# Fitting a Minibinder to a SiaC Family Protein

A protein surface that mixes hydrophobic and charged side chains poses a chemical problem: a binder must cover the greasy groups without stranding the charges away from water or a partner. The site considered here, on a SiaC family regulatory phosphoprotein domain-containing protein from Ekhidna, is such a surface. All structures and outcomes below come from prediction, and no binding has been measured.

Target sequence: MDYFRKATATSPAVIMDAQYQSVLIKGSSTCINMDEYGSVLKVIQVQLNRGNYSDVNIKLSHFNTRAAKALLLLFKSIKTSNKSIAINWVYDKSNEEMKQMGQDYSDLLEMEFNFSCN

Starting 91-residue minibinder: MTLKEAMEEIIETMGDNKLTAYEKAKKLHDLGKKMRKATKDKEGKKTFKEKAKQLKGLAKLFKAGEVTKENIIKFLNAGVRVYLMYFKISQ

The two are predicted to dock like this:
């Protein structure tokens, strides 16, 4: 089952592609509305549980503390799901702190992330 | 003020549309200092000190009108780094 959510000025695109078993979260995530994050997070979690996805690709240029909480909850749910889902953290070469934040999640959750640079 | 109370106030501050970037950075600077005092965790103290210092510098830039994309991104990153450290030492 496929899912598509178009990016806005303050929220990322979310693309779940069942054919390629891949999830993409791309753009920026600066929205302050936690109900929006909760709704999107719920859809992602349900689809990950129902489907057979192999990877989640995080391609965020920047995000706020509210998005940080949503990402934390997403990664925790993946860890507890007993599913073999790779986390790919993609960052821009010019934004080394974005790489560091991905490493922080990886260390904090004791989850292996794959890092790649655009 | 407890570590948890300070972190909750940071989250509330970041979501307050009535505050300017300067006001947010100034509040986060003050709260980062309070978080440093509220924890005994060595790594937490180091992170909160470092980010409070960065937030003080960002507040000065924002007060001077230098509200640039680069400075806003640094401000957001500092908040996220404080949040992640808070979660690490609170679990």
């Amino acid at each position: 089952m496929d899912y598509f959510r178009k990016a806005t000025a303050t929220s990322p695109a979310v693309i779940m592609d069942a054919q390629y078993q891949s999830v993409l979260i791309k753009g920026s995530s600066t929205c302050i509305n936690m109900d929006e994050y909760g709704s999107v997070l719920k859809v992602i979690q349900v689809q990950l549980n129902r489907g057979n996805y192999s990877d989640v690709n995080i391609k965020l240029s920047h995000f706020n503390t509210r998005a940080a909480k949503a990402l934390l909850l997403l990664f925790k749910s993946i860890k507890t799901s007993n599913k073999s889902i790779a986390i790919n953290w993609v960052y821009d070469k010019s934004n080394e702190e974005m790489k560091q934040m991905g490493q922080d999640y990886s260390d904090l959750l004791e989850m292996e992330f794959n890092f790649s640079c655009n | 003020m407890t570590l948890k109370e300070a972190m909750e106030e940071i989250i509330e501050t970041m979501g307050d549309n009535k505050l300017t970037a300067y006001e947010k950075a100034k509040k986060l600077h003050d709260l980062g200092k309070k978080m440093r005092k509220a924890t005994k965790d060595k790594e937490g103290k180091k992170t909160f000190k470092e980010k409070a210092k960065q937030l003080k510098g960002l507040a000065k830039l924002f007060k001077a009108g230098e509200v640039t994309k680069e400075n806003i991104i640094k401000f957001l990153n500092a908040g996220v780094r404080v949040y992640l450290m808070y979660f690490k030492i609170s679990q």

Each step swaps one binder residue in the working design, the best variant up to that point.

## 1. Asn77→Asp

Asn77, on binder helix 4, hydrogen-bonds to target Glu97 and rests against Met101. With Asp here, predicted binding is far looser than in the working design. No reliable pose emerges, plausibly because the new carboxylate repels Glu97.

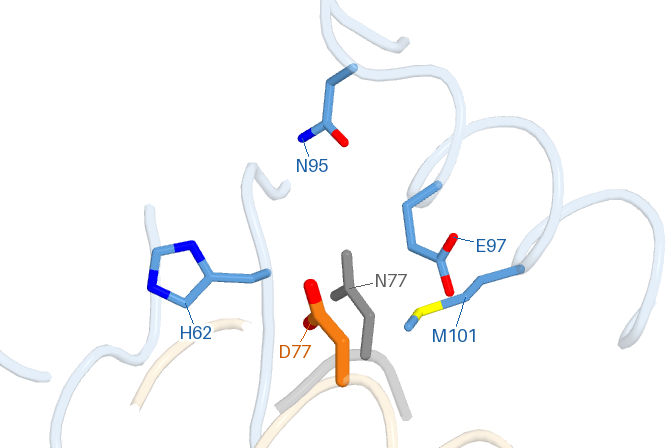
Asn77→Asp, with the old side chain in gray, the new one in orange, and target His62, Asn95, Glu97 and Met101 in blue. These views use one predicted model apiece and draw its polar contacts as dashes; a bond that most other predictions lack is treated as absent in the text.

## 2. Leu84→Lys

Leu84, further along helix 4, lies against target Tyr105. The Lys variant is predicted to be a much worse binder. Its placement is uncertain, and the cost of partly burying a charge may be responsible.

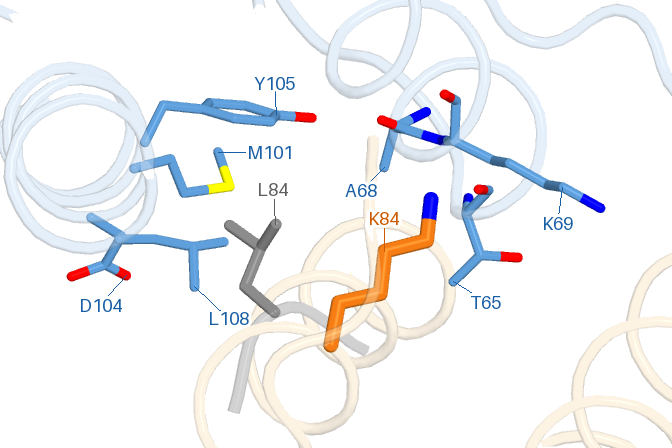
Leu84→Lys overlaid on the earlier pose, with target Met101, Asp104, Tyr105 and Leu108.

## 3. Phe87→Tyr

Phe87, late in helix 4, touches target Leu72, Lys76 and Leu108. Modelled binding after the swap is on par with that of the working design, so Phe stays. Tyr keeps both leucine contacts and hydrogen-bonds to Lys76, but losses elsewhere, including the bond from binder Asn77 to target Glu97, may offset this.

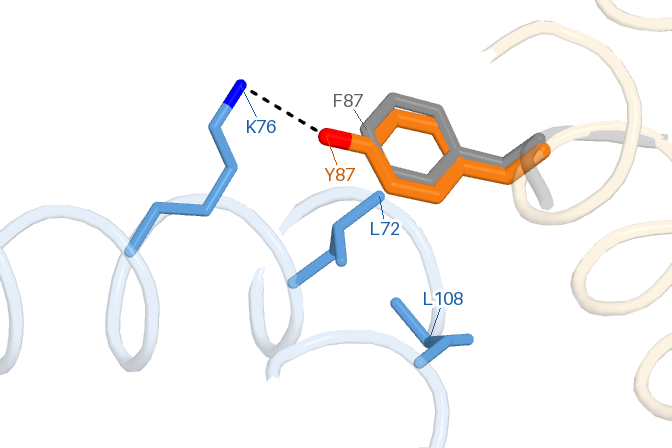
Phe87→Tyr beside target Leu72, Lys76 and Leu108.

## 4. Gly79→Gln

Gly79, in helix 4, only grazes target Thr65. Against the working design, the Gln variant loses heavily on predicted affinity. The complex has no dependable geometry, suggesting too little room for a long side chain.

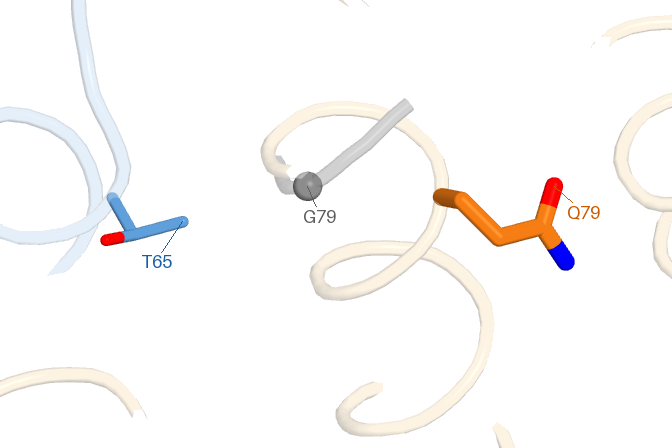
Gly79→Gln overlaid on the earlier pose, with target Thr65.

## 5. Val80→Met

Val80, in helix 4, nestles among target Phe63, Asn64, Ala68 and Met101. The swap is expected to impair binding severely. The binder cannot be placed with confidence, probably because Met overfills a space suited to compact Val.

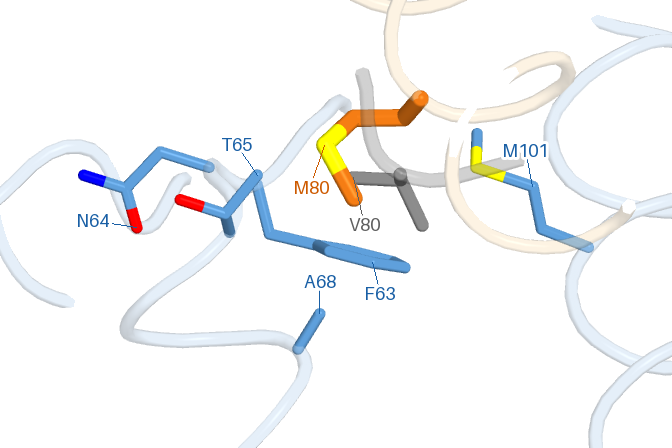
Val80→Met among target Phe63, Asn64, Thr65, Ala68 and Met101.

## 6. Asn77→Thr

Binder Asn77 offers its amide to target Glu97. Once Thr is introduced, the design becomes a weaker binder in the model. Thr still touches Glu97 and Met101 but forms no hydrogen bond, perhaps because its hydroxyl lacks the amide's reach.

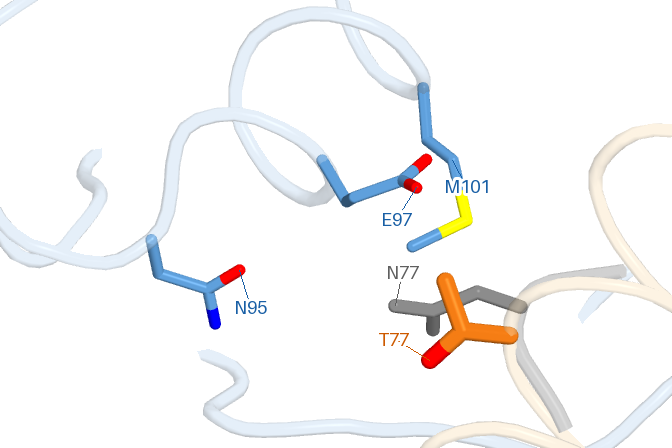
Asn77→Thr near target Asn95, Glu97 and Met101.

## 7. Asn77→Leu

This swap replaces the same amide, beside target Glu97 and Met101, with a hydrocarbon of similar shape. Binding is predicted to be looser than in the working design. Leu adds contact with target His62, but Glu97 loses both the hydrogen bond and its salt bridge to binder Arg81. Extra packing seems a poor substitute for polar partners.

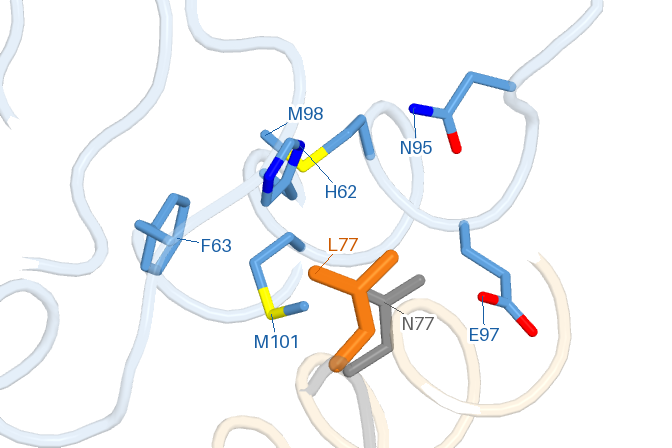
Asn77→Leu with target His62, Asn95, Glu97 and Met101.

## 8. Leu84→Tyr

Binder Leu84, next to target Tyr105, gives way to an aromatic ring. The model makes this a much worse binder. No convincing pose forms, and the ring may be too bulky for the space.

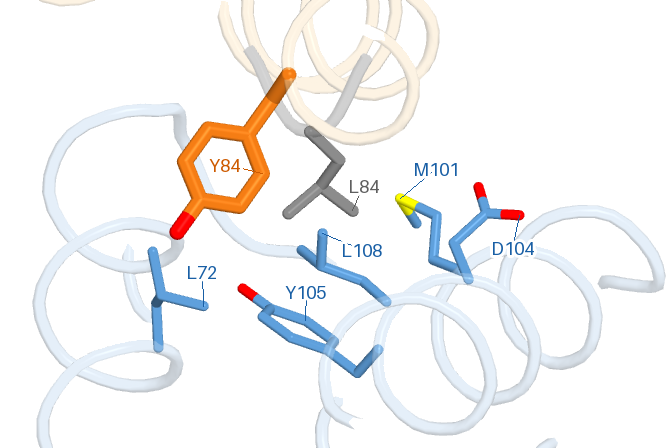
Leu84→Tyr overlaid on the earlier pose, with target Leu72, Met101, Asp104, Tyr105 and Leu108.

## 9. Asn17→Gln

Asn17, in a binder loop, scarcely reaches target Ile32. Predicted binding after the swap is better than that of the working design, and Gln17 is carried forward. Gln settles against Ile32, probably thanks to its extra methylene. Binder Ile11 also gains contact with target Arg66, and binder Leu84 with target Asp104 and Leu108.

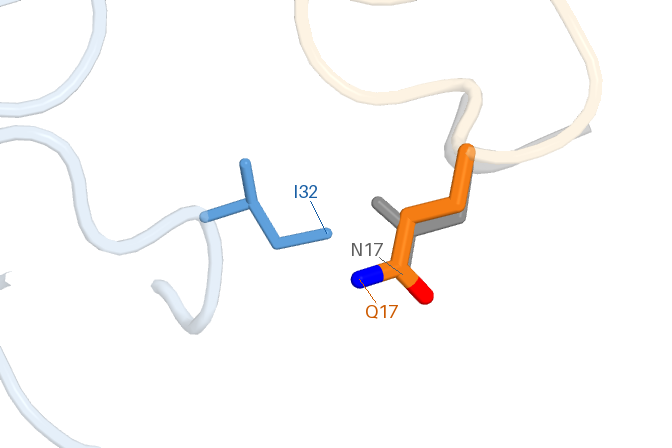
Asn17→Gln beside target Ile32.

## 10. Leu84→Ile

Binder Leu84 now touches target Asp104, Tyr105 and Leu108. Against the working design, the Ile variant loses on computed affinity. It keeps the first two contacts but misses Leu108, and binder Ile11 parts from target Arg66. Since Leu and Ile are isomers, shape appears to matter here as well as hydrophobicity.

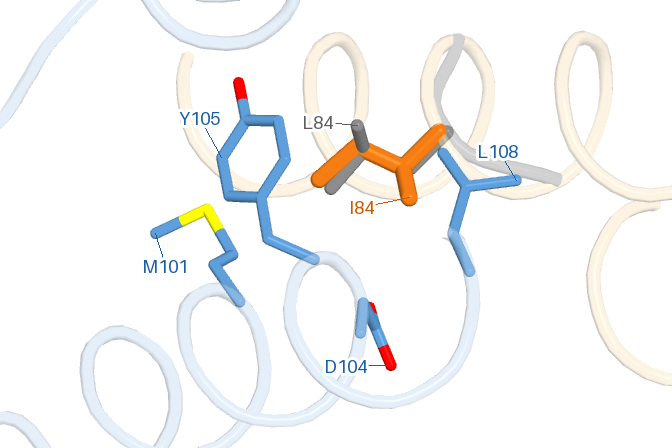
Leu84→Ile with target Met101, Asp104, Tyr105 and Leu108.

## 11. Gln91→Glu

Gln91, the binder's last residue, hydrogen-bonds to the backbone of target Leu108. The swap is predicted to impair binding. Glu finds no lasting contact, plausibly because a carboxylate cannot donate a hydrogen bond to a backbone carbonyl as an amide can.

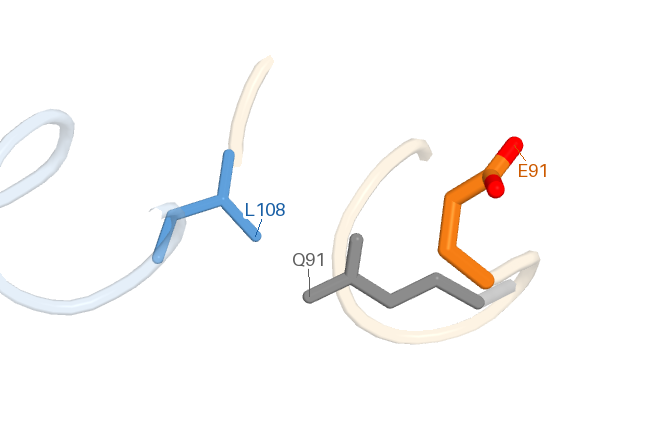
Gln91→Glu near target Leu108.

## 12. Ile73→Thr

Ile73, early in helix 4, leans on target His62. Once Thr is in place, the modelled binder becomes weaker. Thr merely brushes His62 and Asn95, while binder Leu84 loses target Asp104 and Leu108. The smaller, more polar side chain may seat the helix less firmly.

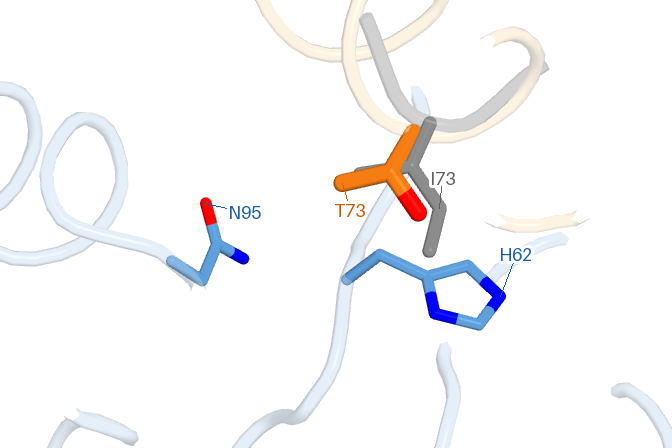
Ile73→Thr beside target His62 and Asn95.

## 13. Phe87→Glu

The ring of binder Phe87 spans target Leu72, Lys76 and Leu108. With Glu in its place, predicted binding is far tighter, and the swap enters the working design. Glu retains both leucine contacts, and binder Arg81 gains target Gln100, although several nearby packing contacts disappear. An acid might suit the vicinity of Lys76, but no salt bridge appears, so the contacts do not explain a gain this large.

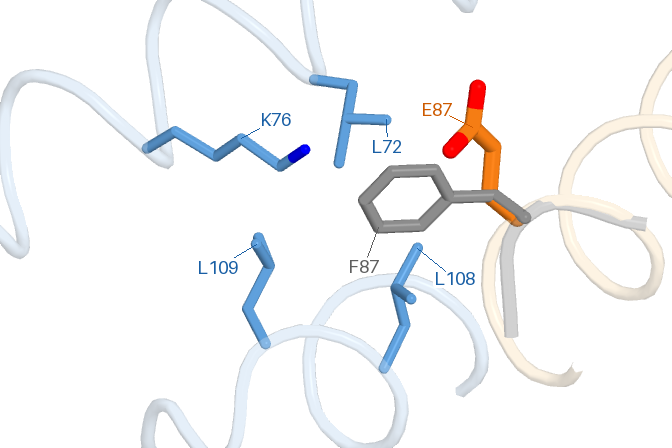
Phe87→Glu with target Leu72, Lys76, Leu108 and Leu109.

## 14. Asn77→Tyr

Binder Asn77 now rests on target Glu97 and Met101 without its earlier hydrogen bond. The Tyr variant is expected to be a worse binder. Tyr hydrogen-bonds to target Asn95 and the Ser61 backbone and adds packing with His62 and Met98. However, binder Lys51 loses its salt bridge to target Glu97, and binder Arg81 loses packing. The ring may disturb neighbours that a small amide accommodates.

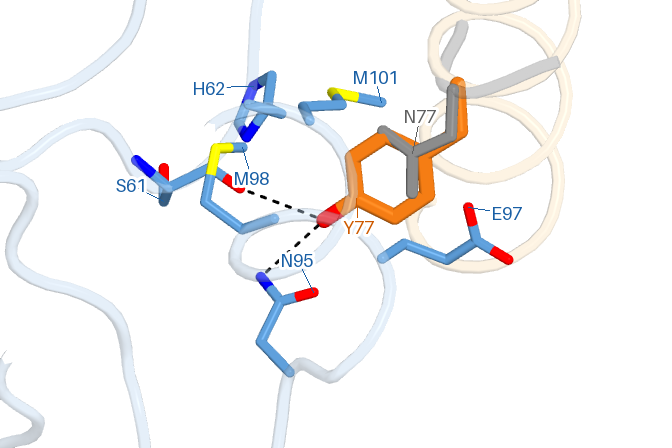
Asn77→Tyr among target Ser61, His62, Asn95, Glu97, Met98 and Met101.

## 15. Met14→Glu

Met14, on binder helix 1, makes only glancing contact with target Ile32 and Thr65. Computed binding after the swap is better than that of the working design, and Glu14 is kept. Glu lies against target Asn64 and Thr65 and hydrogen-bonds to both the backbone and side chain of Thr65, which probably anchors helix 1.

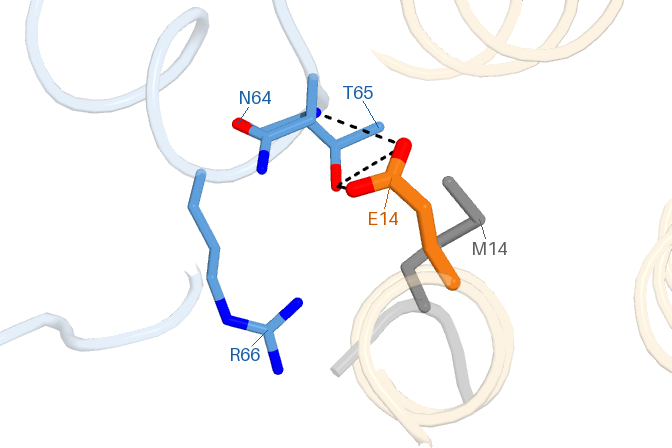
Met14→Glu beside target Asn64, Thr65 and Arg66.

## 16. Lys51→Asn

Lys51, on binder helix 3, forms a salt bridge with target Glu97. Against the working design, the Asn variant roughly ties on predicted affinity, so Lys stays. Asn makes no persistent target contact, but binder Asn77 regains its hydrogen bond to Glu97, which may compensate.

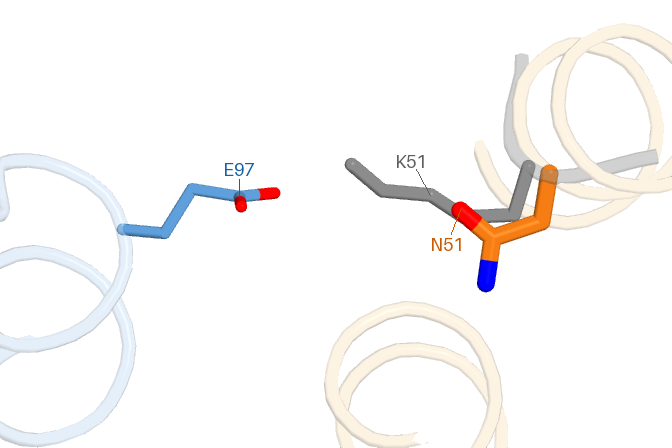
Lys51→Asn near target Glu97.

## What the predictions favor

The best design combines Asn17→Gln, Phe87→Glu and Met14→Glu. It is predicted to bind far better than the start, through a confidently modelled interface.

Final sequence: MTLKEAMEEIIETEGDQKLTAYEKAKKLHDLGKKMRKATKDKEGKKTFKEKAKQLKGLAKLFKAGEVTKENIIKFLNAGVRVYLMYEKISQ

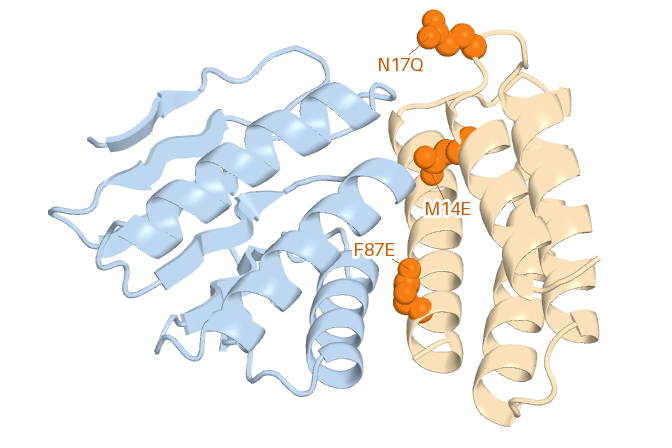
The final complex, with the target in pale blue, the binder in pale orange, and the changed side chains Glu14, Gln17 and Glu87 as orange spheres.

Binder helix 4 carries most of the interface, and the predictions favor closely fitted aliphatic side chains along it: Ile73 against target His62, Val80 between target Phe63, Ala68 and Met101, and Leu84 against target Tyr105. They also prefer tiny Gly79 to Gln. Added bulk at 79, 80 or 84, or a positive charge at 84, is very costly, and even altered branching at 84 is penalized.

Around this core, the predictions favor specific polar groups. Binder position 77 does best with the small neutral amide of Asn; Thr, Leu and Tyr all fall short, and an acid there, beside target Glu97, is especially to be avoided. Gln suits position 17, where it reaches target Ile32, and position 91, where it bonds to the target backbone and Glu does not. Glu is preferred at 14, where target Thr65 supplies hydrogen bonds, and strongly at 87, for less certain reasons. The salt bridge from binder Lys51 appears dispensable, while those from binder Arg81 to target Glu97 and Asp104 are present in the final model but not directly tested.